# Fitting a nanobody to a CopG family regulator

Binding a site that mixes small nonpolar side chains with long charged ones is a problem of balance: a binder must cover the greasy surface without stranding the charges beside it. The target here is a CopG family transcriptional regulator from Chloroflexota, and the binder is a 119-residue nanobody.

Target sequence: MGDDLQFKPVQHSVKLTDEAWAATLERAELESTTASEICERLLKHYLALEEKPARYLPPSGVTRRKRSVYVTRPVWAAARAQKVQEQRSVSAILEQLLRGYLGLDLGRPVDKAPDR

Starting nanobody: QVQLVESGGGLVQAGGSLRLSCAASGSLLNVLTRGWYRQAPGKQRELVAAIYKDGSTEYADSVKGRFTISRDNAKNTVYLQMNSLKPGDTAVYYCNLYKLTRSGDEEYWGQGTQVTVSS

Numbering is sequential along each chain and follows no antibody scheme. Every structure is predicted, and every effect reflects a computed assessment of the interface rather than a measurement. Each mutant is made from, and compared with, the best design so far, called the parent.

## Asp54Ile

Asp54Ile is a far poorer predicted binder than the parent. The binder's Asp54, in CDR2, rests against target Ala77 and forms a salt bridge with Arg80. Isoleucine could cover an alanine but cannot pair with arginine, which may be why the mutant has no reliable placement on the target.

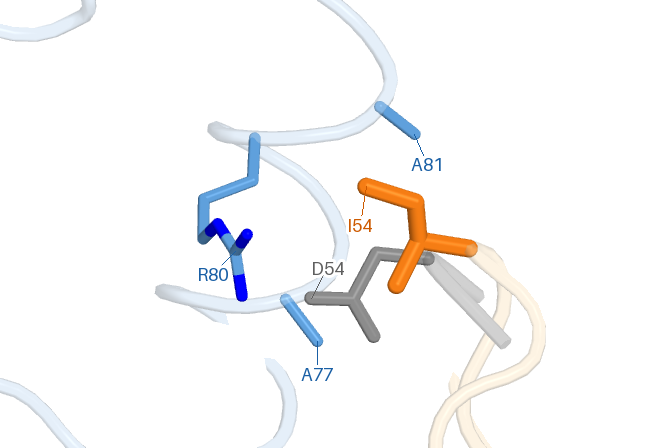
Asp54Ile near target Ala77, Arg80 and Ala81, with the old side chain gray, the new one orange and target residues blue. The close-ups each come from a single predicted structure, whose polar contacts are dashed; a bond that most other predictions lack is treated as absent in the text.

## Leu100Phe

Leu100Phe scores far below the parent. Leu100, in CDR3, lies against target Lys44, whose long hydrocarbon stem can serve as a nonpolar surface. Phenylalanine is also nonpolar, yet the predicted complex becomes uncertain, so the size or shape of its ring may be the difficulty.

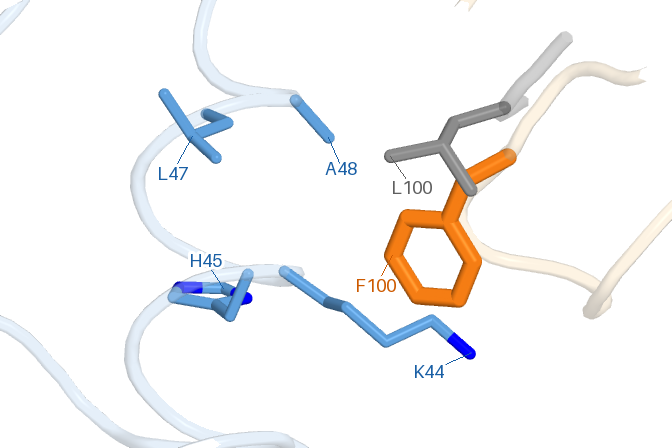
Leu100Phe beside target Lys44, His45, Leu47 and Ala48.

## Thr33Pro and Asp54Gly

Together, Thr33Pro and Asp54Gly underperform badly in silico. Thr33, in CDR1, only grazes target Pro74, while Asp54 supplies the bridge to Arg80. No dependable binding geometry emerges. Proline restricts the backbone and glycine removes the charge, and either could be responsible.

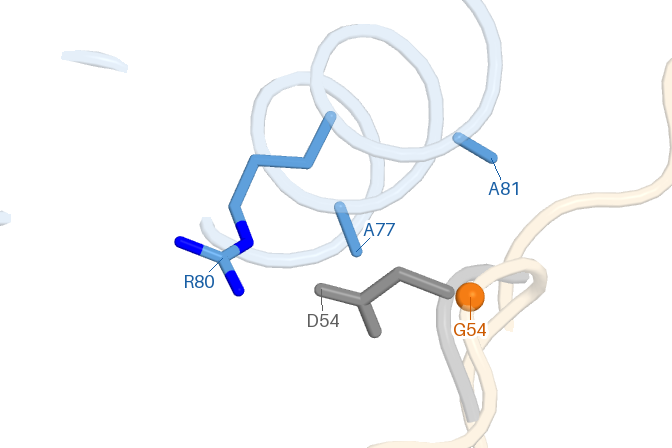
Asp54Gly laid onto the parent's pose, near target Ala77, Arg80 and Ala81.

## Ser103Asp

Ser103Asp scores level with the parent and is not kept. Neither side chain at this CDR3 position makes lasting contact with the target, so the added charge apparently has nothing to act on.

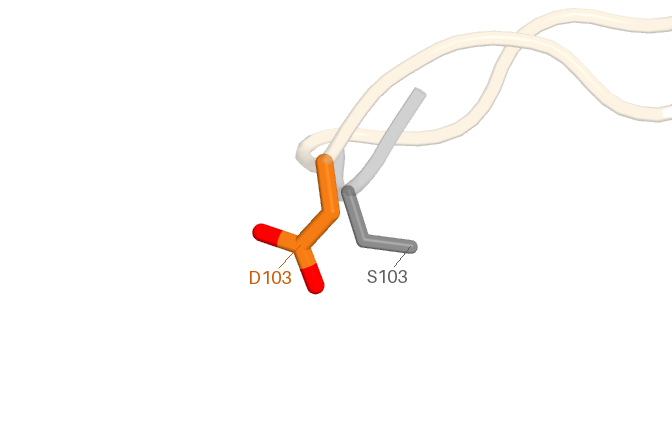
Ser103Asp, with no target residue close enough to be drawn.

## Asp54Ser

With Asp54Ser, the nanobody is a much poorer predicted binder. Serine is small and polar but cannot replace the salt bridge to target Arg80, and the docking again becomes unreliable. Since both serine and isoleucine fall short, the carboxylate itself is probably what matters.

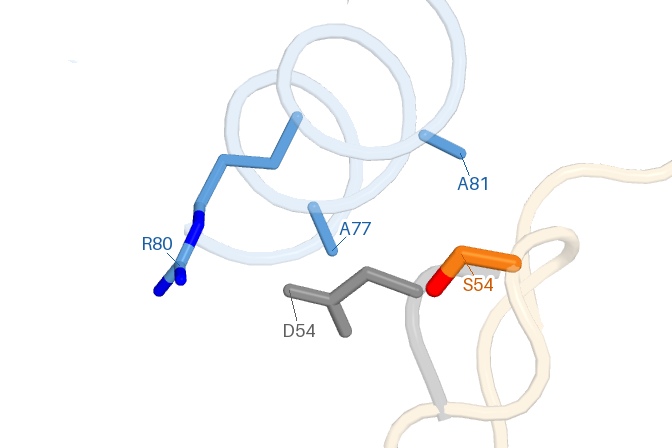
Asp54Ser near target Ala77, Arg80 and Ala81.

## Leu100Lys

Leu100Lys falls far below the parent in score. It puts a positive charge where leucine meets target Lys44, and the model cannot settle on a complex. Repulsion may contribute, but uncharged phenylalanine does badly too, so losing leucine's particular fit is the broader explanation.

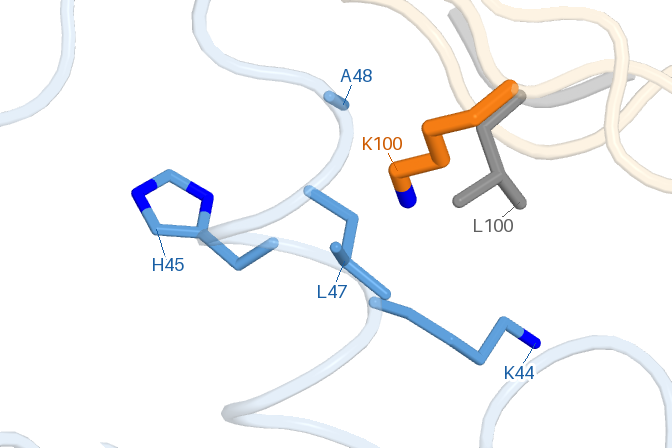
Leu100Lys laid onto the parent's pose, beside target Lys44, His45, Leu47 and Ala48.

## Tyr52Phe

Tyr52Phe outperforms the parent in silico. Tyr52, in CDR2, sits against target Arg73, Pro74 and Ala77. Phenylalanine keeps those contacts and adds target Phe7, which the binder's Leu47 and Glu58 now also touch. Removing the hydroxyl plausibly lets a nonpolar cluster close around Phe7 without burying a polar group. This mutant becomes the parent.

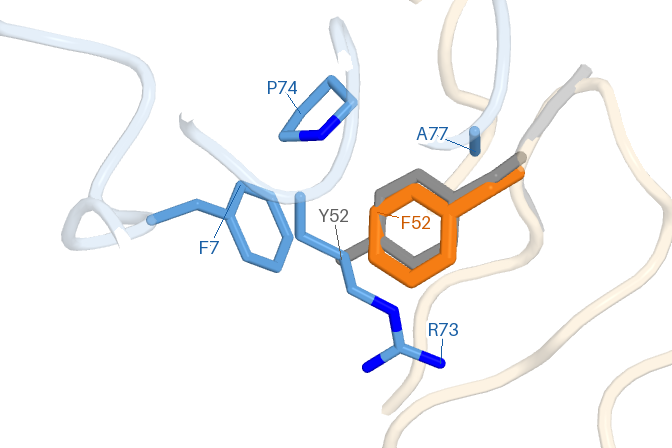
Tyr52Phe among target Phe7, Arg73, Pro74 and Ala77.

## Ser56Lys and Leu100Ala

The pair Ser56Lys and Leu100Ala scores far below the parent. Ser56, in CDR2, just brushes target Arg73, while Leu100 in this parent contacts target Lys44, Leu47 and Ala48. The mutant has no trustworthy pose. Alanine would leave much of that patch uncovered, and lysine brings a like charge near Arg73, but their effects cannot be separated.

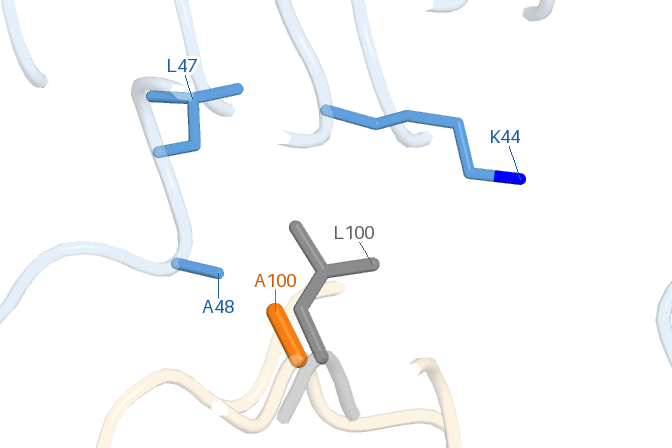
Leu100Ala laid onto the parent's pose, beside target Lys44, Leu47 and Ala48.

## Leu32Gln and Thr57Asn

Combining Leu32Gln with Thr57Asn gives a far poorer predicted binder. Leu32, in CDR1, covers target Pro74 and Val75, and Thr57, in CDR2, makes a backbone hydrogen bond to Arg73. The mutant's position on the target is unresolved. A polar amide seems ill suited to proline and valine, although Asn57 could share the blame.

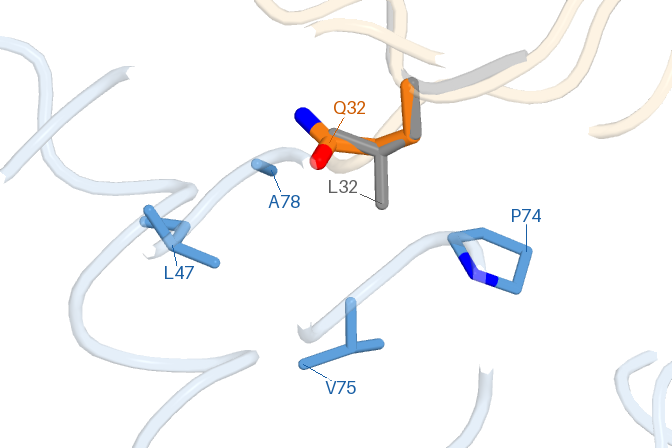
Leu32Gln laid onto the parent's pose, near target Leu47, Pro74, Val75 and Ala78.

## Asp105Ser

Asp105Ser leaves the score essentially unchanged, and the parent stays. Asp105, in CDR3, forms a salt bridge with target Lys44, whereas serine makes no persistent contact. Unlike the bridge from Asp54, this one seems dispensable, perhaps because water competes well for both charges.

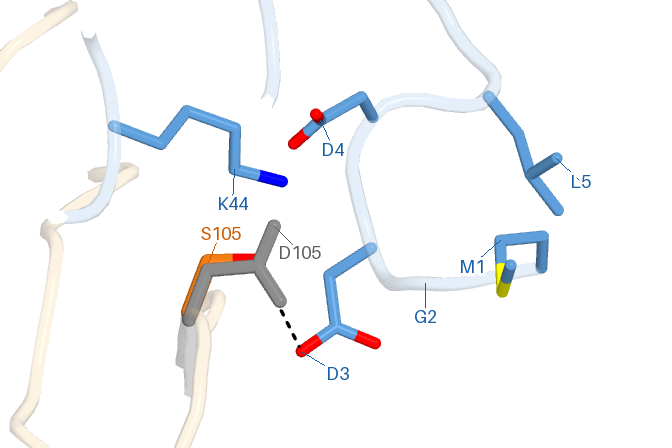
Asp105Ser near target Lys44 and the stretch from Met1 to Leu5.

## Thr33Tyr

Thr33Tyr underperforms the parent in silico. Threonine only skims target Phe7 and Pro74, and tyrosine makes fuller contact with both. However, the binder's Tyr98 loses its contact with Pro74, suggesting that the new ring displaces a useful neighbor.

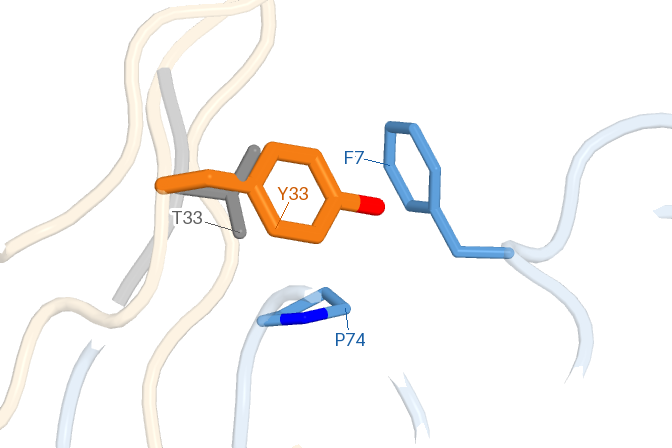
Thr33Tyr beside target Phe7 and Pro74.

## Phe52Ala and Asp54Ile

The mutant carrying Phe52Ala and Asp54Ile scores far below the parent. It gives up both the ring that meets target Phe7, Arg73, Pro74 and Ala77 and the charge that pairs with Arg80, and no convincing complex is predicted. Asp54Ile is already very damaging alone, so this says little about Ala52.

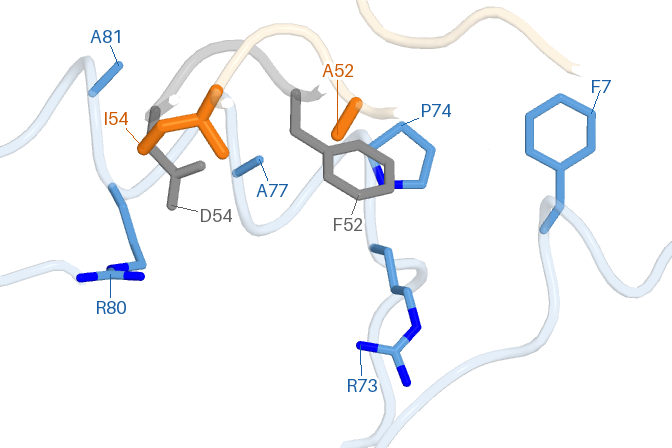
Phe52Ala and Asp54Ile near target Phe7, Arg73, Pro74, Ala77 and Arg80.

## Leu32His

Leu32His makes a much poorer predicted binder. A flat, polar ring replaces the leucine lying over target Pro74 and Val75, and the binding mode becomes uncertain. Together with the earlier glutamine mutant, this suggests that the patch needs an aliphatic partner.

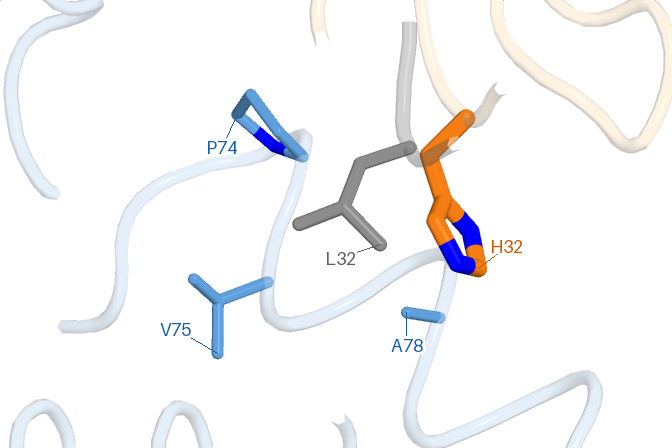
Leu32His near target Pro74, Val75 and Ala78.

## Leu29Arg

Leu29Arg scores above the parent. Leu29, in CDR1, hardly reaches target Glu50, while arginine lies against it and forms a salt bridge. A long cationic side chain is a natural match for this acidic loop residue, which likely explains the gain. Arg29 is carried forward alongside Phe52.

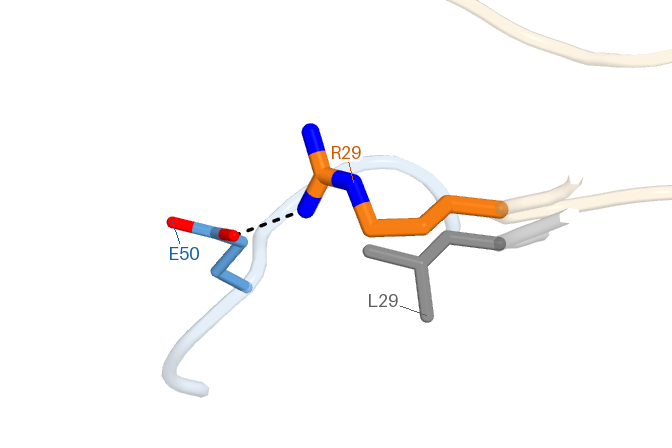
Leu29Arg beside target Glu50.

## Thr57Ile and Glu107Tyr

With Thr57Ile and Glu107Tyr, the nanobody is a better predicted binder. Position 57 keeps its backbone hydrogen bond to target Arg73. In CDR3, Glu107 sits near the like-charged target Asp3, whereas tyrosine removes that pairing and rests against Gln6. The binder's framework Trp109 also gains contact with target Met1. Relief of repulsion is a plausible cause, but neither mutation is tested alone. Both pass into the new parent.

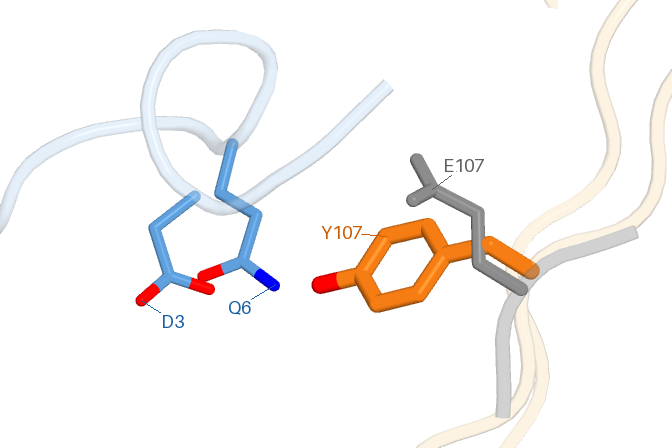
Glu107Tyr near target Asp3 and Gln6.

## Thr33Leu and Asn96Arg

Thr33Leu with Asn96Arg scores below the parent. Position 33 trades light contact with target Phe7 and Pro74 for contact with target Leu47. Asn96, in CDR3, has no stable target partner, and arginine only brushes Ala48, Leu49 and Glu50. Meanwhile, the binder's Arg45 and Trp109 both lose target Met1. These changes suggest a shifted binder, though either mutation could cause that.

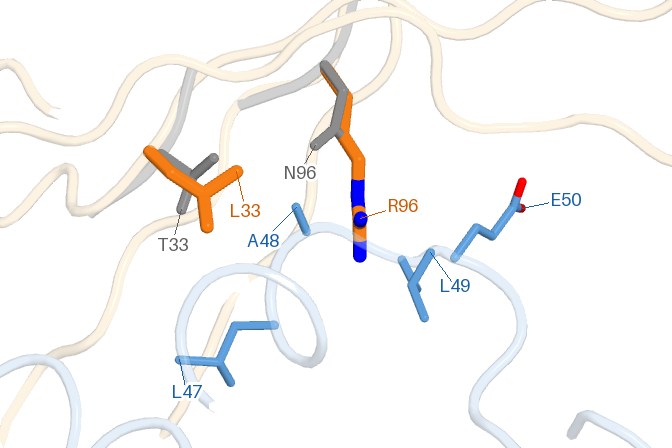
Thr33Leu and Asn96Arg near target Leu47, Ala48, Leu49 and Glu50, with the parent laid onto the mutant's pose.

## Asn96Arg and Arg102Asn

Asn96Arg paired with Arg102Asn underperforms in silico. Here Arg96 hydrogen-bonds to the backbone of target Leu5, and position 102 in CDR3 swaps a glancing contact with Glu50 for one with Ala48. The binder's Arg45 again loses target Met1. Arg96 is common to both of these mutants, which makes it a suspect without isolating its effect.

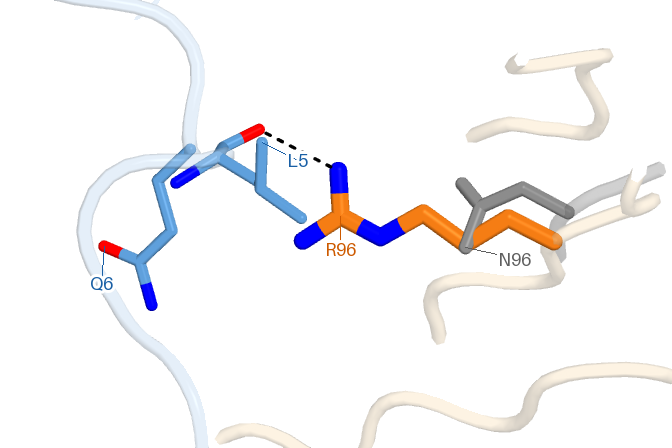
Asn96Arg beside target Leu5 and Gln6.

## Lys53His

Lys53His is a poorer predicted binder than the parent. Both side chains at this CDR2 position touch target Ala78. Elsewhere, the binder's Thr33 gains contact with target Phe7 while Trp109 loses Met1. These contacts do not clearly explain the drop.

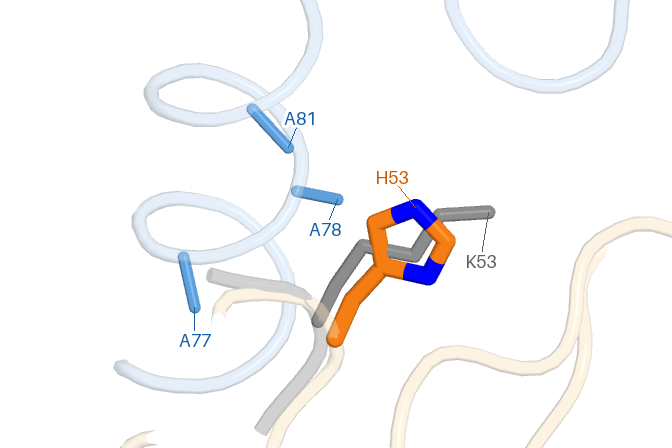
Lys53His near target Ala77, Ala78 and Ala81.

## Phe52Gly

Phe52Gly scores far below the parent. Glycine leaves no side chain to meet target Phe7, Arg73, Pro74 and Ala77, and the complex can no longer be placed with confidence. The ring appears to be an anchor, although added backbone flexibility could also contribute.

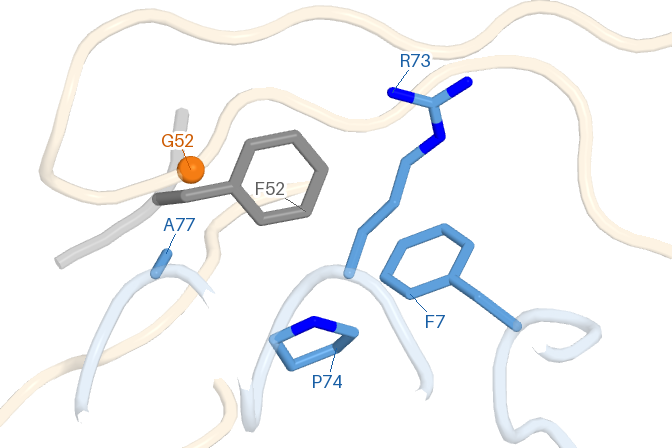
Phe52Gly among target Phe7, Arg73, Pro74 and Ala77.

## The resulting nanobody

The best design carries Leu29Arg, Tyr52Phe, Thr57Ile and Glu107Tyr. It is a far better predicted binder than the starting nanobody, and its interface is modelled with confidence.

Final sequence: QVQLVESGGGLVQAGGSLRLSCAASGSLRNVLTRGWYRQAPGKQRELVAAIFKDGSIEYADSVKGRFTISRDNAKNTVYLQMNSLKPGDTAVYYCNLYKLTRSGDEYYWGQGTQVTVSS

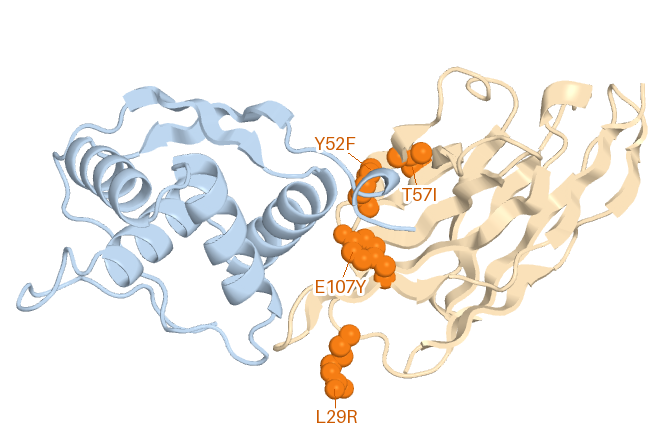
The final complex, with the target pale blue, the binder pale orange and side chains that differ from the start as orange spheres.

## What this target wants from a binder

The predictions favor nonpolar coverage of target Phe7 and the helical face around Pro74. At binder position 52 that means an aromatic ring, with phenylalanine preferred to tyrosine. Leucine suits position 32, over target Pro74, Val75 and Ala78, and position 100, against Lys44. The binder's Tyr98 also covers Pro74, while its framework residues Tyr37, Arg45 and Trp109 engage the target's N-terminal stretch.

Among the charges, the predictions most clearly favor Asp54 opposite target Arg80, while the bridge from Asp105 to Lys44 appears optional. Arginine is preferred to leucine at position 29, although its bridge to target Glu50 is not among the final model's main contacts. Lysine is preferred to histidine at position 53. Ile57 and Tyr107 are favored as a pair, keeping the backbone bond to target Arg73 and removing an acid near Asp3.

The predictions argue against removing the ring at 52 or the carboxylate at 54, putting polar groups at 32, replacing Leu100, or crowding position 33, and they cast doubt on arginine at 96. On this surface, a new contact seems to help only when the existing anchors stay in place.